Scientist: The target is the phage portal protein of Dokdonia sinensis, possibly one domain of it: MTGYDSNTYVYKIVDGAGGVPRLLQEIILNPKLSLYMDSKQRFKAKTRTGNPLKIGNVKFVAKTTTIEPTLVPIWFSNIGASDYVTPLPSERDEIIQIFNDCQAVVLKYRNLEDENFYVPEFVRFYNKECY

The starting antibody Fv is: VH: QVQLVQSGAEVKKPGSSVKVSCKASGYTFTKYYMHWVRQAPGQGLEWIGYIYLLADYTEYNQKFKDKATITADESTNTAYMELSSLRSEDTAVYYCARLGTKDNYWGQGTLVTVSS VL: DIQMTQSPSTLSASVGDRVTITCSASSSVYLLHWYQQKPGKAPKLLIYTIDRLASGVPARFSGSGSGTEFTLTISSLQPDDFATYYCHQRNIRSSTFGQGTKVEVK

Predicted starting complex, target first:
Amino acid sequence: MTGYDSNTYVYKIVDGAGGVPRLLQEIILNPKLSLYMDSKQRFKAKTRTGNPLKIGNVKFVAKTTTIEPTLVPIWFSNIGASDYVTPLPSERDEIIQIFNDCQAVVLKYRNLEDENFYVPEFVRFYNKECY
Amino acid sequence: QVQLVQSGAEVKKPGSSVKVSCKASGYTFTKYYMHWVRQAPGQGLEWIGYIYLLADYTEYNQKFKDKATITADESTNTAYMELSSLRSEDTAVYYCARLGTKDNYWGQGTLVTVSS
Amino acid sequence: DIQMTQSPSTLSASVGDRVTITCSASSSVYLLHWYQQKPGKAPKLLIYTIDRLASGVPARFSGSGSGTEFTLTISSLQPDDFATYYCHQRNIRSSTFGQGTKVEVK
């Protein structure tokens, strides 16, 4: 699979107490590790919360953000097709902490320069080289 | 220059609640995790939880999930931790901290004393 | 949930001594940090990610280890080094401090 579906969106629940369903863009789908993206303005956004939408027993709340100049990617991941996701941290060493069960990850990324670290490339590496 | 400035000491009765503030400056507040850590007199450090505003995410130590509530106000760059149903064993210094991999910044600590 | 156990709990030493503090984890840890704390002050980062010296920390401090066993070493103890030391693991789900090791004047 050479890419991701930049226009496919799915509702996912953030794992943990008080998790809120989020509408996330599918970036990489894989049975081992899937990657999803949201974004947030670097400039403080004026956020309006829409009326709650309930589908079955799941509650969804839409947020409308007035977008200023730069979107910051917010990464989420899960194993396979689970409805649950967890945020991925922004720092390389913190991602290594999560995935240090794969020695290939530690070897490749421990000394990689931070400016060369890119989350989607990491996820593709993990899916190819781990397990 | 990164600074974390916490609210002042509090003396509370058992059963009450307290809200400690931590005002951040010198960095992009939403980009980093803000942790809360406590230290009872003569005891070690205990992690309470964190907030990560960029992802609208909070995580708690299981011990504190029914005791502490961590929030933040992006418009004022201030994190908050509220402790409910205070007991004498909640007497401690409470720290906010930005705990990155290479860079750590700690608030000065807030003493919360719970006594009858 | 990862448990962190430090040894010893208290250590008496003299200026010039080589001091070694150990930390054992219940499972494999990568983000293993060492902190120094003096009375009435917030903890100060000494070593990050097992063996990397934090900015402004004297070279007499070093860290080593892997997997579940880790060591903080002070090669020649100075008067400023009498303090309590903590190991710390951190991940997105939890954070755990060791119980601390107090280094005090012999």

Colleague: Every structure and binding outcome here is computationally predicted, not measured.

Scientist: Numbering each chain sequentially, with target residues unprefixed, H:Asp56 pairs with Arg22, and H:Lys102 pairs with Asp114 near Arg92. Would H:D56Y/H:K102Y bind any differently from our reference, the starting design?

Colleague: Yes, more weakly, by prediction. No reliable pose emerges, but removing both salt bridges may be responsible.

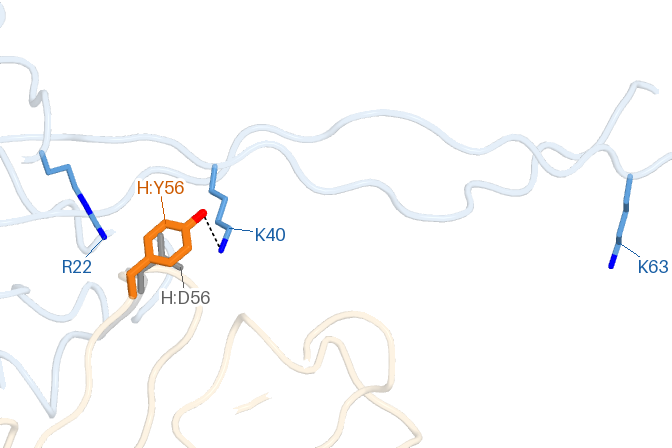
H:D56Y with Arg22, Lys40 and Lys63, showing the old side chain gray, the new orange and target residues blue. Only one of the repeated predictions is pictured each time, with dashes for its possible hydrogen bonds; only those that persist from model to model count as bonds in the text.

Scientist: H:Tyr33 touches Pro89; H:Leu54, Lys40 and Ile74; H:Ala55, Arg22, Phe76 and Pro87; and L:Leu31, Asp93, Glu94 and Gln97. Does H:Y33H/H:L54Q/H:A55L/L:L31I compromise recognition?

Colleague: Yes, predicted recognition suffers. The pose is uncertain, and no substitution can be singled out.

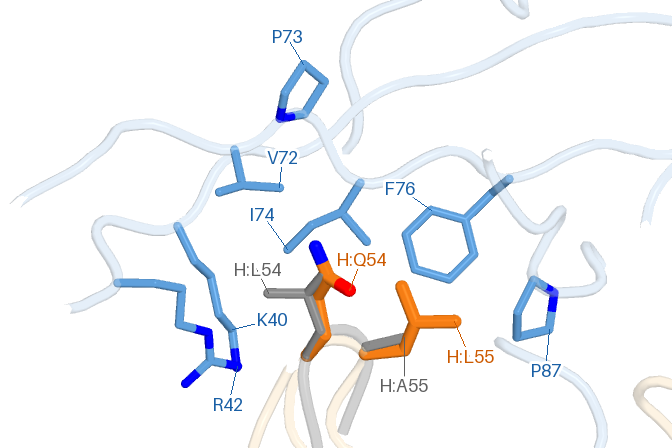
H:L54Q/H:A55L with Lys40, Ile74, Phe76 and Pro87.

Scientist: H:Thr101 hydrogen-bonds to Glu91, L:Tyr30 lies along the helix bearing Asp93, Ile96 and Gln97, and L:Val29 and L:Gln89 graze Gln97. Would H:T101N/L:V29H/L:Y30K/L:Q89L disrupt binding?

Colleague: No, modelled binding looks undisturbed, though the pose shifts. H:Asn101 meets Gln97, and L:Lys30 meets Asn100 and Asp101. A new salt bridge from H:Lys31 to Glu91 may offset losing the one to Arg22.

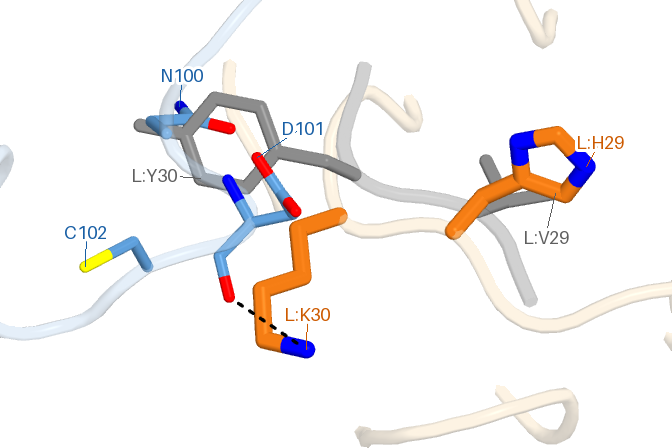
L:V29H/L:Y30K with Asn100 and Asp101, the old binder overlaid on the new pose.

Scientist: H:Tyr57 rests against Val14 and Pro87 and hydrogen-bonds to Asp15's backbone. Is the H:Y57W mutant a stronger binder or a weaker one?

Colleague: A weaker one in the prediction, without a dependable pose. Tryptophan lacks the hydroxyl and may be too bulky.

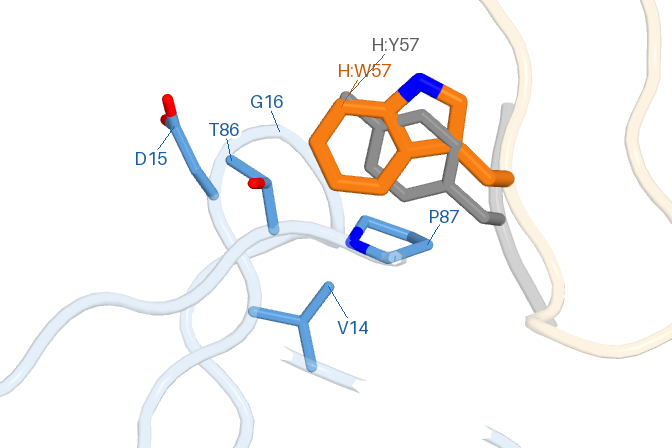
H:Y57W with Val14, Asp15 and Pro87.

Scientist: L:Arg93 forms a salt bridge with Asp15 and a hydrogen bond with Thr86. Would L:R93H bind any differently?

Colleague: No, essentially no differently, as modelled. Histidine touches only Thr86, but new contacts, L:Ser28 with Asn100 and L:Tyr30 with Arg110, may compensate.

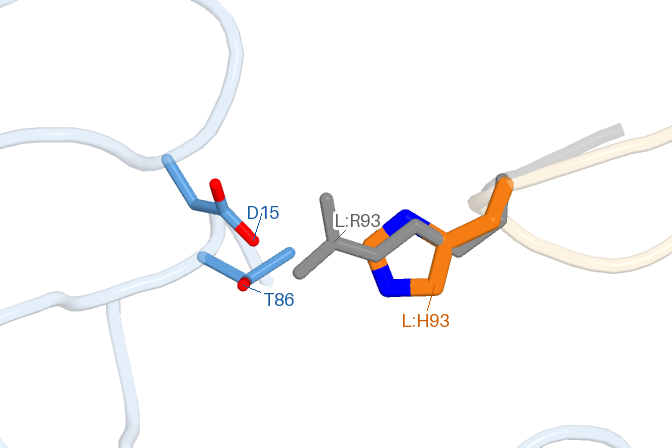
L:R93H with Asp15 and Thr86.

Scientist: L:Ile92 touches Thr86, Pro87 and Ile98. H:Lys31 grazes Ser90, H:Gly100 grazes Glu91, and H:Thr28 has no stable contact. Does H:T28D/H:K31S/H:G100T/L:I92Y compromise recognition?

Colleague: No, predicted recognition improves, and this mutant becomes the reference. L:Tyr92 lies against Ile79, Pro89 and Ile98, while the new heavy-chain residues make no lasting contact. The ring plausibly covers that nonpolar patch better, though this mutant doesn't isolate its effect.

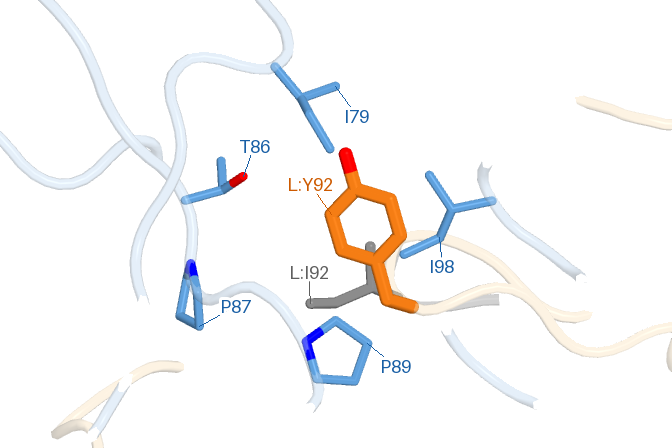
L:I92Y with Ile79, Pro89 and Ile98.

Scientist: H:Ser31 has no regular target partner. Would H:S31G disrupt binding?

Colleague: No, computed binding looks undisturbed. Glycine also stays out of contact, so there is probably little to lose.

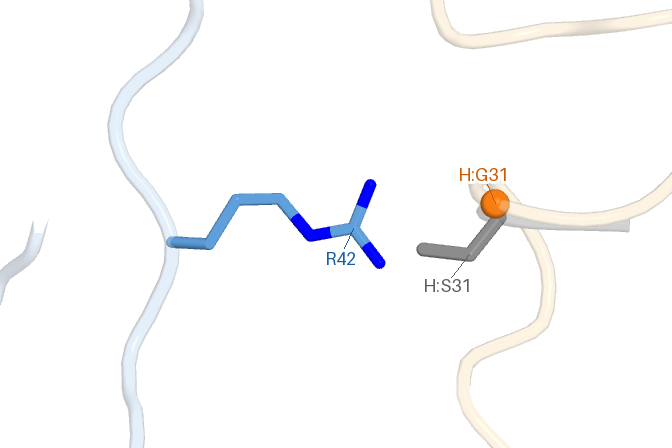
H:S31G with Arg42.

Scientist: H:Leu54 touches Lys40 and Ile74, H:Thr58 grazes Gly16, L:Tyr30 lines the Asp93 helix, and L:Arg52 sits near Arg92 and Arg110. Is H:L54I/H:T58S/L:Y30L/L:R52K stronger or weaker than the reference?

Colleague: Neither; it is predicted to bind equivalently. The heavy-chain replacements keep similar packing, L:Leu30 retains only Gln97, and L:Lys52 disengages. Reduced charge repulsion might balance the lost contacts.

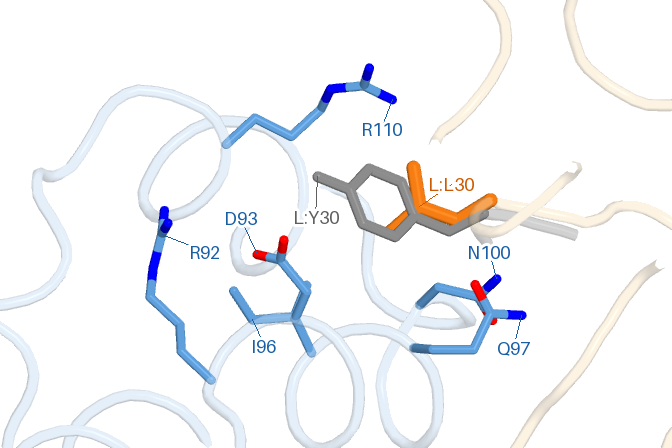
L:Y30L with Asp93, Ile96, Gln97 and Arg110.

Scientist: H:Tyr33 now only brushes Pro89. Would H:Y33S bind any differently?

Colleague: No, predicted binding is essentially unchanged. Serine loses that contact, suggesting the ring adds little here.

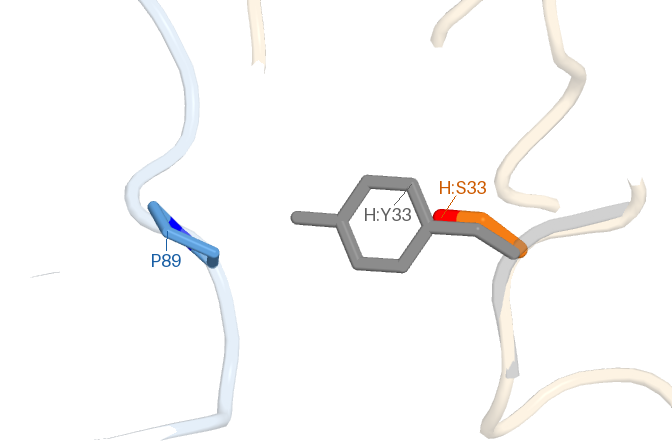
H:Y33S with Pro89.

Scientist: L:Arg93 still pairs with Asp15. Does L:R93H compromise recognition in the current reference?

Colleague: Yes, this time modelled recognition is compromised. Histidine again touches Thr86 and loses the salt bridge, but no contacts are gained elsewhere, which may explain the difference.

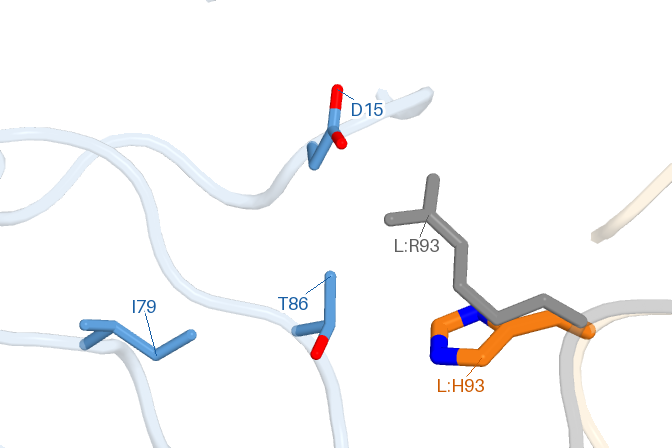
L:R93H with Asp15, Ile79 and Thr86.

Scientist: L:Arg90 forms a salt bridge with Glu94. Would L:R90K disrupt binding?

Colleague: No, binding is expected to hold. Lysine keeps the bridge, so the positive charge seems to be what matters.

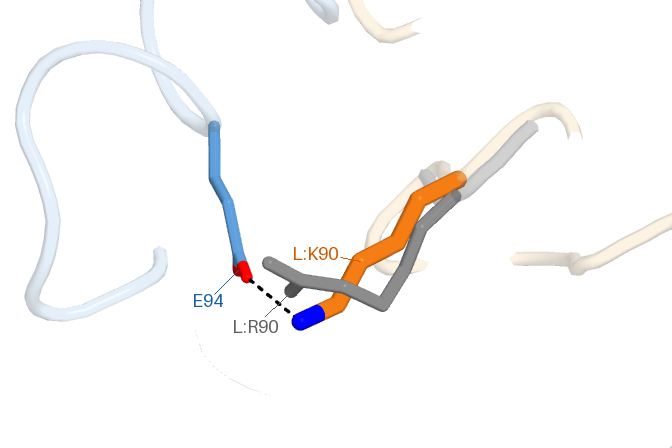
L:R90K with Glu94.

Scientist: L:Tyr92 covers Ile79, Pro89 and Ile98. Does L:Y92E make a stronger binder or a weaker one?

Colleague: A weaker one, by prediction. Glutamate keeps only Ile98, and its charge probably suits this nonpolar patch poorly.

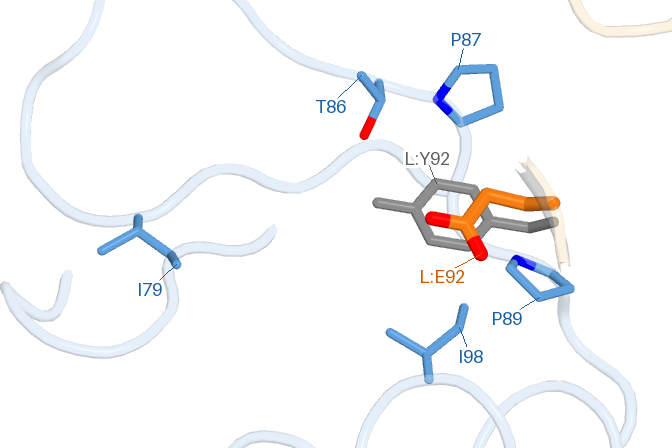
L:Y92E with Ile79, Pro89 and Ile98.

Scientist: H:Tyr33 brushes Pro89, H:Asp56 pairs with Arg22, H:Thr101 touches Asp93, and L:Tyr30 hydrogen-bonds to Asp93 while lining its helix. Would H:Y33W/H:D56N/H:T101L/L:Y30D bind any differently?

Colleague: Yes, far more weakly in the prediction, with no trustworthy pose. Losing the salt bridge and placing a carboxylate near Asp93 could both hurt, but the substitutions' effects can't be separated.

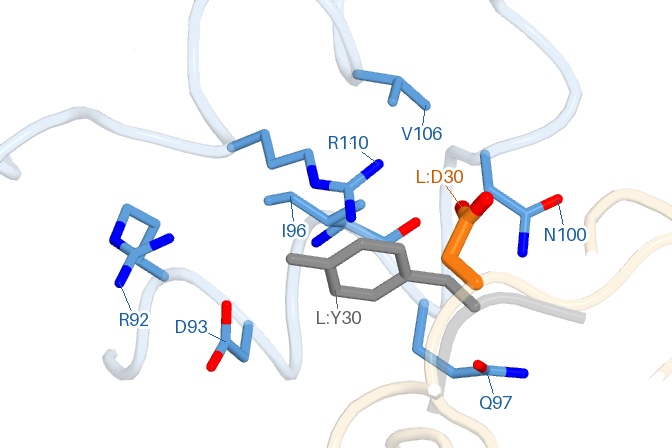
L:Y30D with Asp93, Ile96 and Gln97, the mutant overlaid on the earlier pose.

Scientist: H:Tyr52 makes no lasting contact, and L:Val29 grazes Gln97 and Asn100. Does H:Y52W/L:V29T compromise recognition?

Colleague: No, computed recognition improves, and both substitutions enter the reference. H:Trp52 lies against Pro87, Leu88 and Pro89, while L:Thr29 still only grazes its neighbours. Backbone hydrogen bonds also form from H:Asp56 to Arg22 and H:Thr101 to Glu91. Aromatic rings pack well against proline, so tryptophan's longer reach is a plausible explanation, though it isn't tested alone.

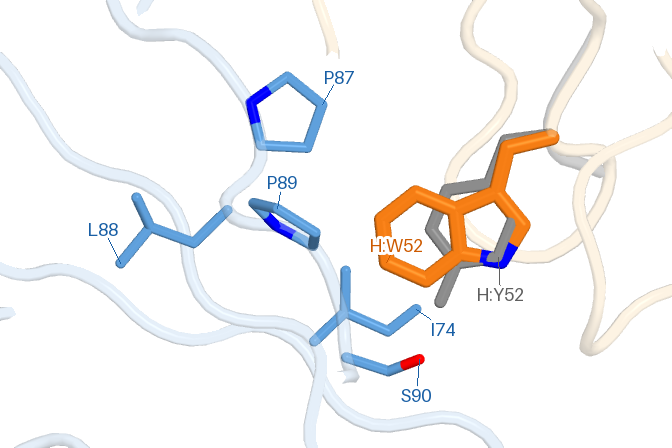
H:Y52W with Pro87, Leu88 and Pro89.

Scientist: H:Tyr33 now brushes Pro89 and Glu94. Would H:Y33T disrupt binding?

Colleague: No, it enhances predicted binding and is carried forward. Threonine makes no stable contact, though H:Leu54 gains Arg42 and L:Arg52 regains a salt bridge with Asp93. Serine was neutral here before H:Trp52 arrived, so the benefit may be indirect and depend on context; local contacts don't explain it.

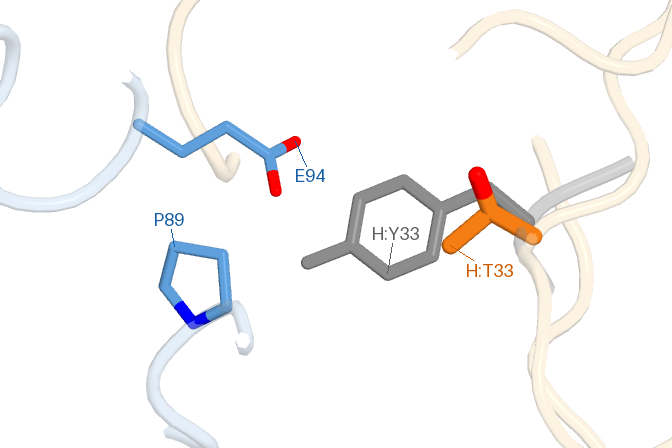
H:Y33T with Pro89 and Glu94.

Scientist: L:Leu31 rests against Asp93, Glu94 and Gln97, its backbone hydrogen-bonding to Gln97. Is L:L31E stronger or weaker than the reference?

Colleague: Weaker, as modelled. Glutamate keeps those contacts and adds a hydrogen bond to Glu94's backbone, but repulsion from that residue's carboxylate probably outweighs this and the new salt bridges elsewhere.

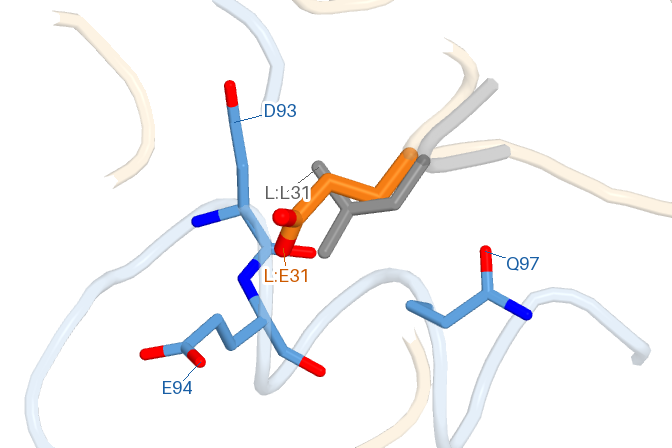
L:L31E with Asp93, Glu94 and Gln97.

Scientist: Which design is best overall?

Colleague: The one carrying H:T28D/H:K31S/H:Y33T/H:Y52W/H:G100T/L:V29T/L:I92Y. It has a confidently modelled interface and is predicted to bind far better than the start: VH: QVQLVQSGAEVKKPGSSVKVSCKASGYDFTSYTMHWVRQAPGQGLEWIGYIWLLADYTEYNQKFKDKATITADESTNTAYMELSSLRSEDTAVYYCARLTTKDNYWGQGTLVTVSS VL: DIQMTQSPSTLSASVGDRVTITCSASSSTYLLHWYQQKPGKAPKLLIYTIDRLASGVPARFSGSGSGTEFTLTISSLQPDDFATYYCHQRNYRSSTFGQGTKVEVK

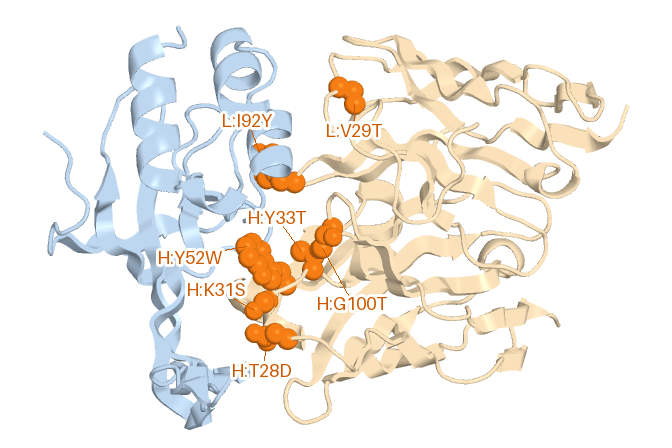
The whole final complex, with the target pale blue, the binder pale orange and substituted side chains as orange spheres.

Scientist: What does this target want from a binder?

Colleague: The predictions favor aromatic side chains around the target's Pro87 to Pro89 stretch: H:Trp52 along it, L:Tyr92 extending to Ile79 and Ile98, and H:Tyr57 reaching Val14. Nearby, an aliphatic residue such as H:Leu54 suits Ile74.

Along the Asp93 helix, they favor packing by L:Tyr30 and L:Leu31, with H:Thr101 hydrogen-bonding to Glu91, although some combined mutants tolerate replacing the tyrosine or threonine. Positive charges suit the acidic partners: L:Arg90 or a lysine for Glu94, and L:Arg93 for Asp15. With H:Trp52 present, the smaller H:Thr33 is preferred to tyrosine.

They argue against glutamate in place of L:Leu31 or L:Tyr92, enlarging H:Tyr57 to tryptophan, and giving up salt bridges without compensation. A substitution tolerated in one design may still be costly in the next.